# Review of a minibinder against a putative deoxycytidylate deaminase

Target, a putative deoxycytidylate deaminase: MAWDDLSNRWQEYFIKELHLIASMSKDVDTKVGAIIIDTKEKVVVAKGYNDLPRGVFHKVERNSRPMKYKFTVHAEQNALYNALYSGTKVKGLSMLCTLFSCSTCCGGVIQSGIQEFICPTPDWEYPSLKDDFPVTKAMYSESGVRILHDERLVYEGR

Starting minibinder, 85 residues: SLREEVLDIAKKSDDAYEELYSLVDQMSDDELEELKEELKKAIRKAKTPRKKNIYWHLFMLAEFVLEDNDFSEDDFEVLFMLIIG

Modelled complex:
């Protein structure tokens, strides 16, 4: 069963959970959430938000530019690592994320066996990522990971 | 009661998702509020991540059926426990 085979009510339910996860982020600029769902069983099996690793001290300078790029683990990575940490299989499942992935996170999504990735349409011309987006698109296309864009996944929380 | 039935099935089985969802969808608002409180207690006591996840999923479904978007500090504490482990 694919994401777009789910009823609108089920899609809204998973988006509500996705946004709750994103709201837990302490990032001062961009709060990102990711969940891994089994669309057949209709359950969230793993979740993550952009955060410092377990046990690493939170400080304002570590959750804001420029140091956040060194301290923060991405939401997609945390969802995958939390699945690993709990011993949960993700092969063949669907990932929802509040943002389109960078090339590094894309590699993790592919290697984990995720079959489809649901995210908002990125700003393809965003200056810091415009050169990275073609790499990500190529890898998803060649690996066969199905990409679905859904603007309801955008998280606007403060 | 539907609440008691949901809790009993969730305690005894790791695979009854569809049955549990159908029962929760039929519950009254008062029963759903009571279920949510019992699920938070069940999450704290559960011995495995899979069981904690089942209970949390039912909690989130109850929130969704109630159309409630307000999460208490205790609700976030429980969610934090699930993510951090």
């Amino acid at each position: 069963m694919a994401w777009d085979d789910l009823s609108n009510r089920w899609q809204e339910y998973f988006i509500k959970e996705l946004h709750l996860i994103a709201s837990m982020s302490k990032d001062v600029d961009t709060k990102v959430g990711a969940i891994i769902i089994d669309t057949k069983e209709k359950v969230v099996v793993a979740k993550g938000y952009n955060d410092l690793p377990r046990g690493v001290f939170h400080k304002v300078e570590r959750n804001s530019r420029p140091m956040k790029y060194k301290f923060t683990v991405h939401a997609e990575q945390n969802a995958l690592y939390n699945a690993l940490y709990s011993g949960t299989k993700v092969k063949g499942l669907s990932m929802l994320c509040t943002l389109f992935s960078c090339s590094t996170c894309c590699g993790g999504v592919i290697q984990s066996g995720i079959q489809e990735f649901i995210c908002p349409t990125p700003d393809w011309e965003y200056p810091s990522l415009k050169d990275d987006f073609p790499v990500t698109k190529a890898m998803y296309s060649e690996s066969g990971v199905r990409i679905l864009h859904d603007e309801r996944l955008v998280y606007e929380g403060r | 009661s539907l609440r008691e039935e949901v809790l009993d099935i969730a305690k005894k089985s790791d695979d009854a998702y569809e049955e549990l969802y159908s029962l929760v969808d039929q519950m009254s608002d008062d029963e759903l509020e009571e279920l949510k409180e019992e699920l938070k207690k069940a999450i704290r006591k559960a011995k495995t991540p899979r069981k904690k996840n089942i209970y949390w999923h039912l909690f989130m479904l109850a929130e969704f059926v109630l159309e409630d978007n307000d999460f208490s500090e205790d609700d976030f504490e429980v969610l934090f426990m699930l993510i951090i482990g």

The site centred on a target helix that exposed Trp10, Tyr13, Leu20, Ile21 and Met24 among the charged Arg9, Glu12, Lys16 and Glu17. Strand residues from Lys42 to Tyr49 and the loop residue Arg54 extended this surface. The binder met it with helices 2, 4 and 5 and the loop between the last two.

All structures and effects on binding were computed, not measured. Each variant was compared with the reference, the best design up to that point, beginning with the starting sequence.

1. I9L changed a helix 1 residue with no lasting target contact, and I83F replaced an isoleucine that lay against target Met24, Lys47 and Tyr49. Incorporating both was predicted to reduce affinity sharply, and no reliable binding geometry emerged. A rigid ring may have been too bulky at position 83, though an effect of I9L on the fold could not be excluded.

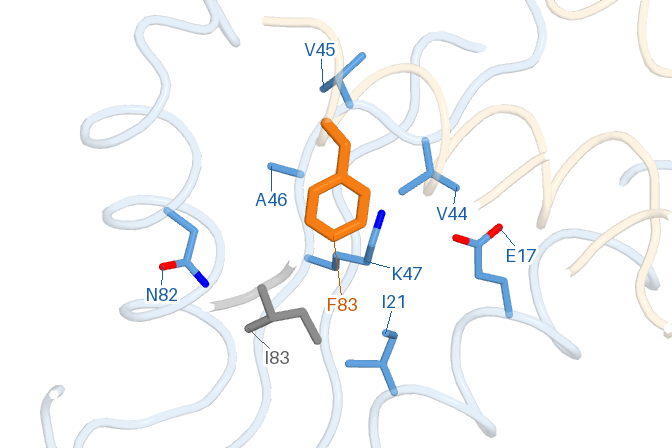
I83F is overlaid on the reference pose, with the old side chain gray, the new one orange, and target residues including Ile21, Val45 and Lys47 blue. In every panel, a dashed line is a polar contact in that particular model; only those that persist from model to model count as bonds in the text.

2. H57Y replaced a histidine that hydrogen-bonded to target Tyr13 and the Lys42 backbone. F71L and F76Y altered rings resting on target Leu20, the latter also on Met24. With these present, the binder's predicted hold loosened greatly, and its placement became uncertain. Tyrosine probably could not reproduce the compact histidine's bonds, but no substitution was tested alone.

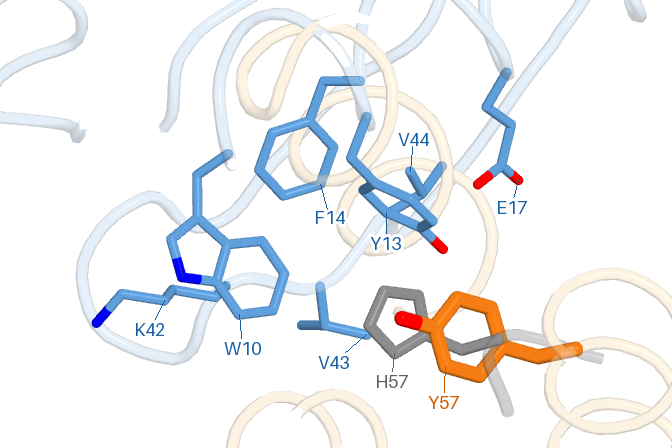
H57Y is overlaid on the reference pose near target Tyr13, Lys42 and Val43.

3. Y21R replaced a ring on target Trp10, M60L changed a methionine spanning target Tyr13, Glu17 and Leu20, and I84V shortened a residue whose backbone bonded to target Arg54. The variant was predicted to be far less able to bind and gave no dependable complex. Arginine may have been repelled by target Arg9 and Lys42, or branched leucine may have fitted worse than flexible methionine.

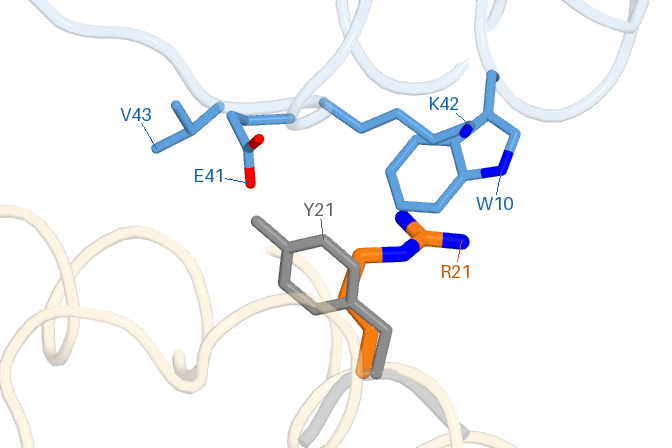
Y21R is overlaid on the reference pose beside target Trp10, Glu41 and Lys42.

4. Y21Q replaced the same ring on target Trp10, D70N neutralised a loop residue without steady target contact, and F71Y added a hydroxyl to a ring on target Leu20. In their presence, modelled binding appeared greatly enhanced, and this variant became the reference. Binder Gln21 both touched and hydrogen-bonded to target Trp10, while Tyr71 stayed on target Leu20. Target Lys16 traded its bond to the backbone of binder Glu63 for one to Asn69. A neutral amide plausibly suited the indole, although the loop substitutions may also have contributed.

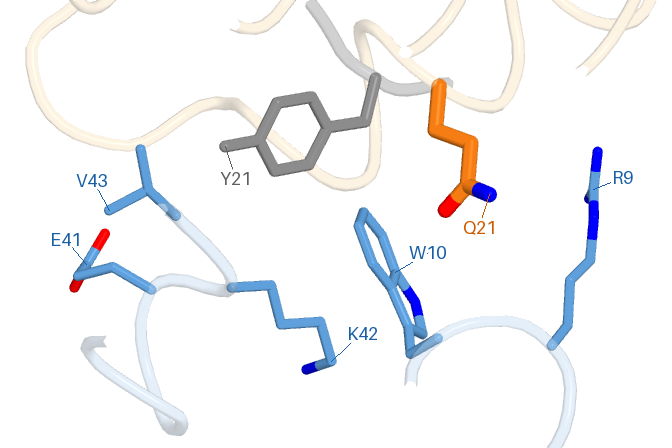
Y21Q is shown with target Arg9, Trp10 and Lys42.

5. F64V removed a ring lying across target Arg9, Glu12, Tyr13 and Lys16, and N69Q lengthened the amide bonded to that lysine. L79I reshaped a leucine touching target Leu20, Ile21, Met24 and Lys47. Incorporating them was predicted to cut affinity severely, leaving no credible bound arrangement. Valine was probably too short to cover the surface under the ring.

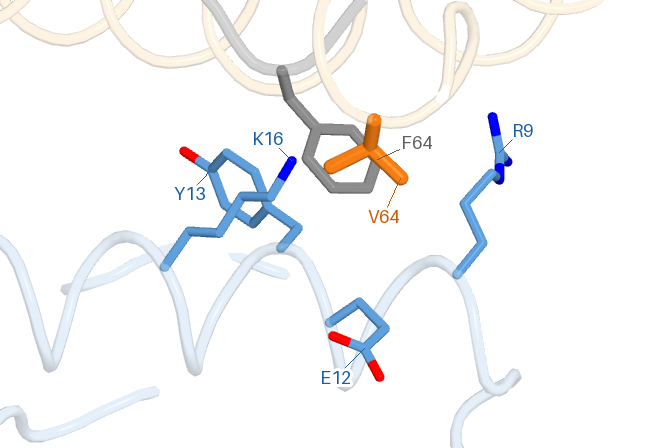
F64V is shown with target Arg9, Glu12, Tyr13 and Lys16.

6. Y17F took the hydroxyl from a ring on target Glu41 and Val43, F64S replaced the ring over target Tyr13, and I84M changed the residue against target Arg54. With these in place, the computed hold loosened greatly, and the binder had no settled position. Small, polar serine presumably gave up the broad nonpolar contact at position 64.

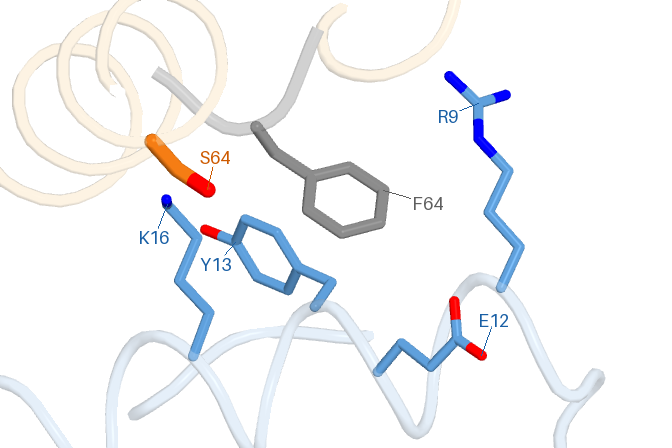
F64S is overlaid on the reference pose among target Arg9, Glu12, Tyr13 and Lys16.

7. Q21L and N69Y replaced the amides bonded to target Trp10 and Lys16, respectively, while I83W enlarged the residue on target Met24, Lys47 and Tyr49. The variant was expected to be much less able to bind, and its contacts could not be assigned. Lost hydrogen bonds and crowding by tryptophan were both plausible causes.

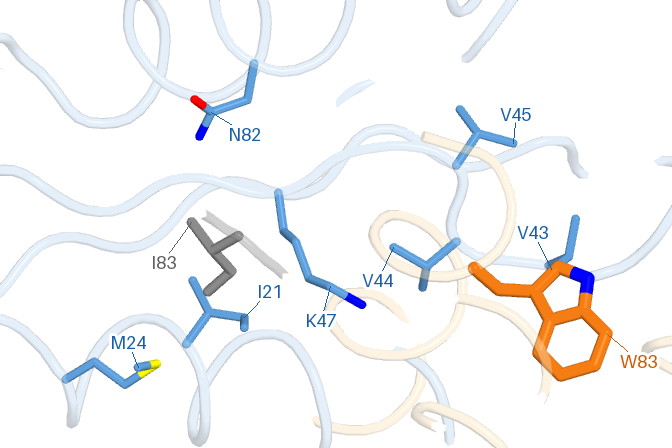
I83W is overlaid on the reference pose near target Ile21, Met24 and Lys47.

8. E18Q neutralised a salt-bridge partner of target Lys42, W56H replaced an indole bonded to target Glu17, and H57M replaced the histidine bonded to target Tyr13. In their presence, predicted binding appeared greatly diminished, with no trustworthy geometry. Disturbing these polar interactions together may have removed what oriented the binder.

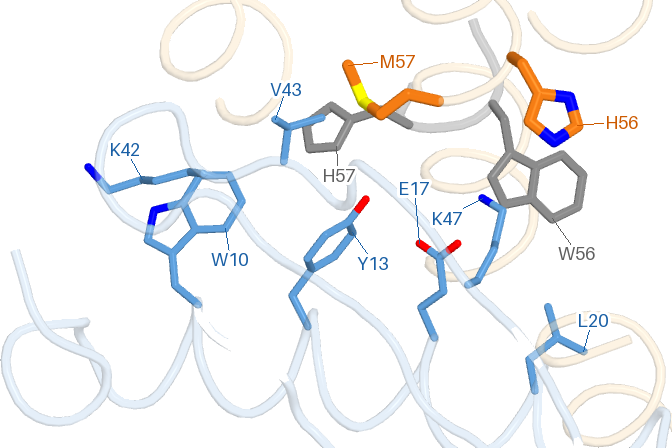
H57M and W56H are overlaid on the reference pose near target Tyr13, Glu17 and Leu20.

9. Y17R put a charge in place of the ring on target Glu41 and Val43, while F76I and I83V shrank side chains that met target Met24. Incorporating them was predicted to lower affinity steeply, and no clear complex formed in the model. The smaller residues may have left the target's hydrophobic patch poorly covered.

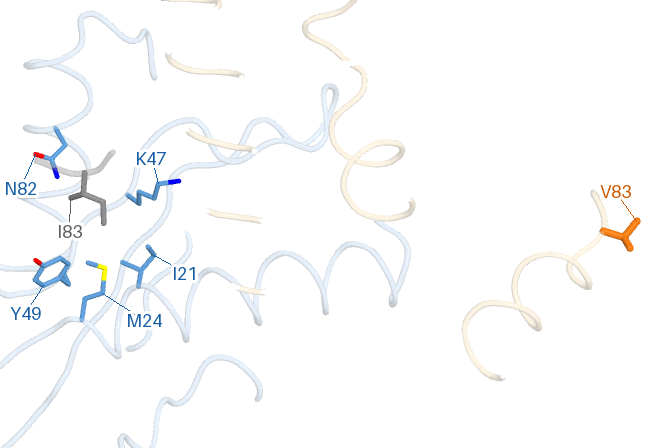
I83V is overlaid on the reference pose beside target Met24, Lys47 and Tyr49.

10. D25K reversed the charge paired with target Arg9, E63D shortened a residue that grazed target Lys16, and L79A truncated the leucine on target Leu20, Ile21 and Met24. With these present, the predicted hold slackened greatly, and the binder could not be placed reliably. Charge repulsion and a cavity beneath helix 5 were both likely costs.

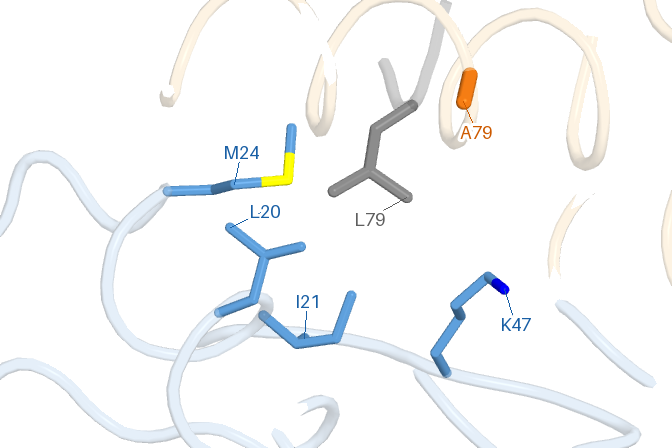
L79A is overlaid on the reference pose among target Leu20, Ile21, Met24 and Lys47.

11. E18Y removed the acid paired with target Lys42, M60L changed the methionine along target Tyr13, Lys16, Glu17 and Leu20, and L79F enlarged the leucine on the hydrophobic patch. The variant was predicted to be far less able to bind, with no dependable pose. M60L had also appeared in variant 3, suggesting, without proving, a preference for an unbranched chain there.

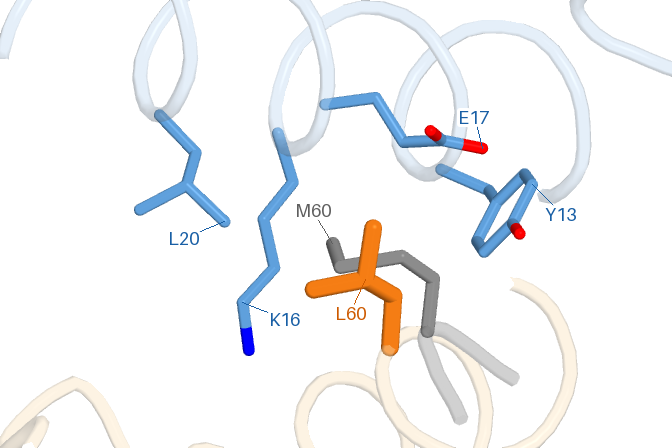
M60L is shown with target Tyr13, Lys16, Glu17 and Leu20.

12. D25S removed the acid facing target Arg9, E63K reversed a charge near target Lys16, and I84L reshaped the residue against target Arg54. In their presence, computed binding appeared much diminished, and the interface was unresolved. A less negative binder face probably suited these basic residues poorly.

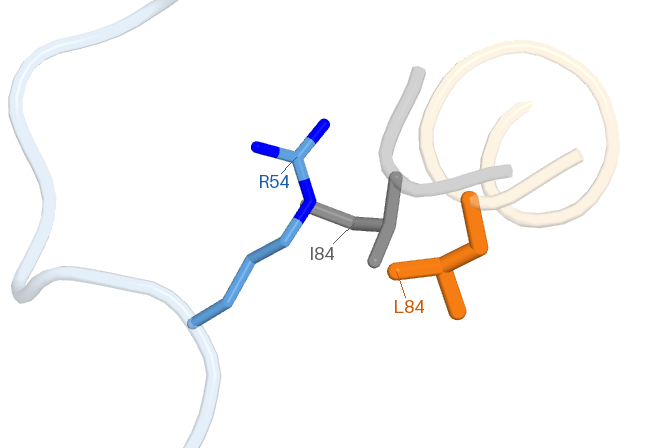
I84L is overlaid on the reference pose beside target Arg54.

13. Q21N shortened the amide bonded to target Trp10, and L82V trimmed a helix 5 residue with no persistent target contact. Incorporating both was predicted to boost affinity substantially, and this variant became the reference. Binder Asn21 still touched target Trp10 but lacked the hydrogen bond, and Val82 only brushed target Lys47. Binder Asn53 gained a bond to that lysine and Ile83 reached target Ile21, while losses included the salt bridge from binder Glu18 to target Lys42. Helix 5 may have seated better, but the contacts did not clearly explain so large a gain.

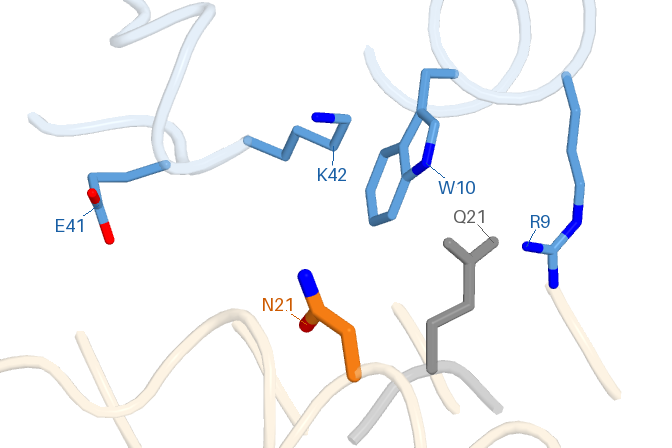
Q21N is shown with target Arg9, Trp10, Glu41 and Lys42.

14. F64W enlarged the ring spanning target Arg9 to Lys16, D68L replaced a loop residue whose backbone bonded to that lysine, and F76M removed a ring on target Leu20 and Met24. With these present, the modelled hold loosened greatly. Binder Trp64 no longer reached target Arg9, binder Leu68 and Met76 made no stable contacts, and binder Tyr71 and Leu79 left target Leu20. The loop and helix 5 seemed to have partly lifted away.

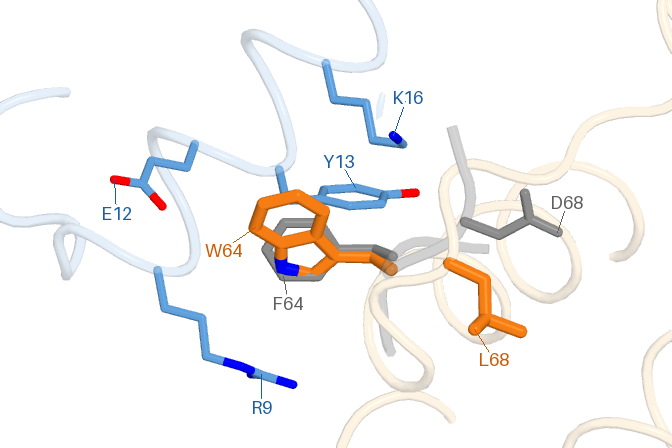
F64W and D68L are shown with target Arg9, Glu12, Tyr13 and Lys16.

15. D25K and I84R placed positive charges at the positions contacting target Arg9 and Arg54, and M60F put a ring where methionine lay along the target helix. The variant was expected to be far less able to bind and yielded no convincing complex. Repulsion from the arginines or crowding at position 60 could have been responsible.

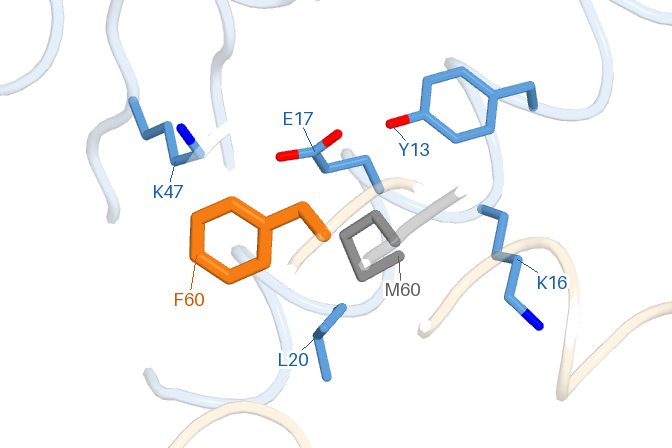
M60F is overlaid on the reference pose among target Tyr13, Lys16, Glu17 and Leu20.

16. P49Y replaced a proline on target Ser86, while H57M and F64V replaced rings that met target Tyr13. In their presence, predicted binding appeared strongly diminished. Binder Tyr49 kept the serine contact, but Met57 only skimmed target Tyr13, Glu17 and Val43, and Val64 touched only target Lys16. The lost bonding and packing around target Tyr13 were the likely cause, consistent with variants 5 and 8.

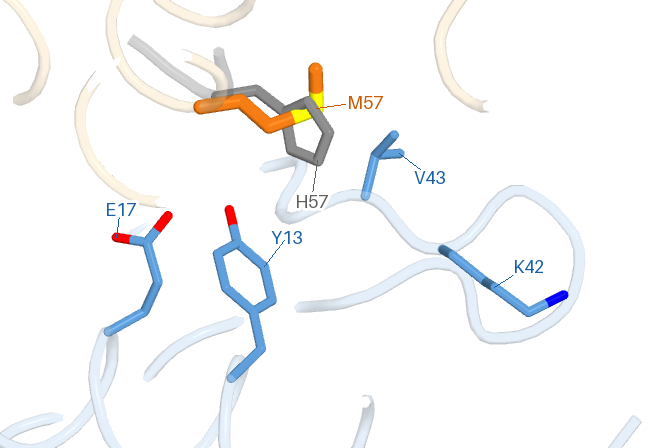
H57M is shown with target Tyr13, Glu17, Lys42 and Val43.

17. N21D turned the amide on target Trp10 into an acid, and D25S removed the charge paired with target Arg9. Incorporating both was predicted to reduce affinity, though less severely than in the other rejected variants. Binder Asp21 stayed on target Trp10, but Ser25 made no lasting contact. Binder Trp56 and Leu61 also lost their packing against target Leu20 and Trp10, respectively. The relocated acid apparently could not replace the salt bridge.

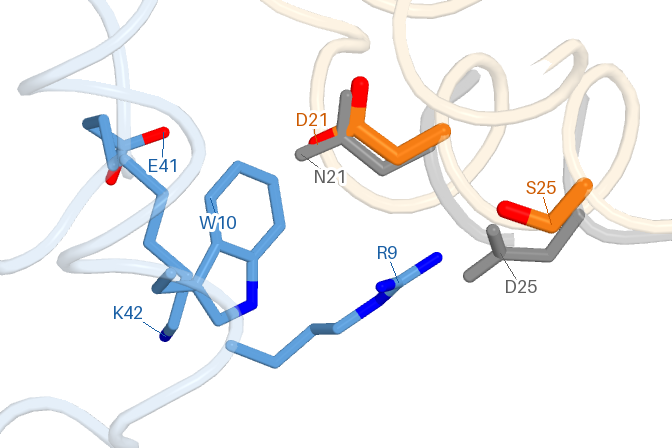
N21D and D25S are shown with target Arg9, Trp10, Glu41 and Lys42.

Variant 13 was the best overall. It differed from the start by Y21N, D70N, F71Y and L82V and was predicted to bind far better, with a confidently modelled interface.

Final sequence: SLREEVLDIAKKSDDAYEELNSLVDQMSDDELEELKEELKKAIRKAKTPRKKNIYWHLFMLAEFVLEDNNYSEDDFEVLFMVIIG

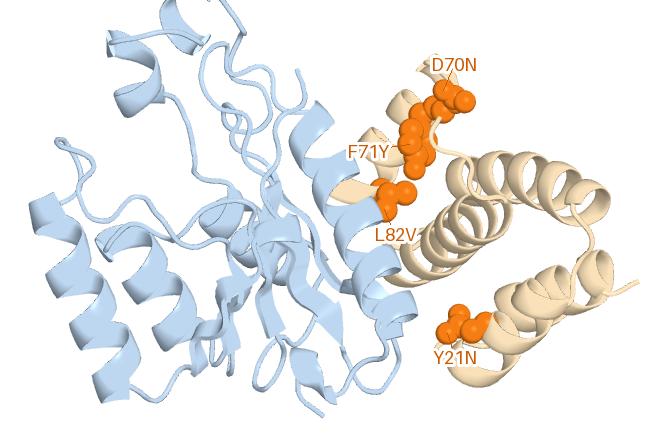
The final complex is shown with the target pale blue, the binder pale orange, and side chains that differ from the start as orange spheres.

The predictions favored a binder that surrounded target Tyr13 with a hydrogen-bonding His57, a flexible Met60 and a flat Phe64, with Trp56 bonded to target Glu17. Over target Leu20, Ile21 and Met24, they favored aromatic rings at binder positions 71 and 76 and the aliphatic Leu79 and Ile83. At the edges, the best model had a small neutral amide at binder position 21 against target Trp10, an acid at 25 facing target Arg9, and asparagines at 53 and 69 bonded to target Lys47 and Lys16.

They disfavored variants that resized or reshaped binder positions 57, 60, 64, 76, 79 or 83, removed the acid at 25, or brought positive charge toward target Arg9, Lys16 or Arg54. Because every variant combined substitutions, each preference for a single position remained an inference.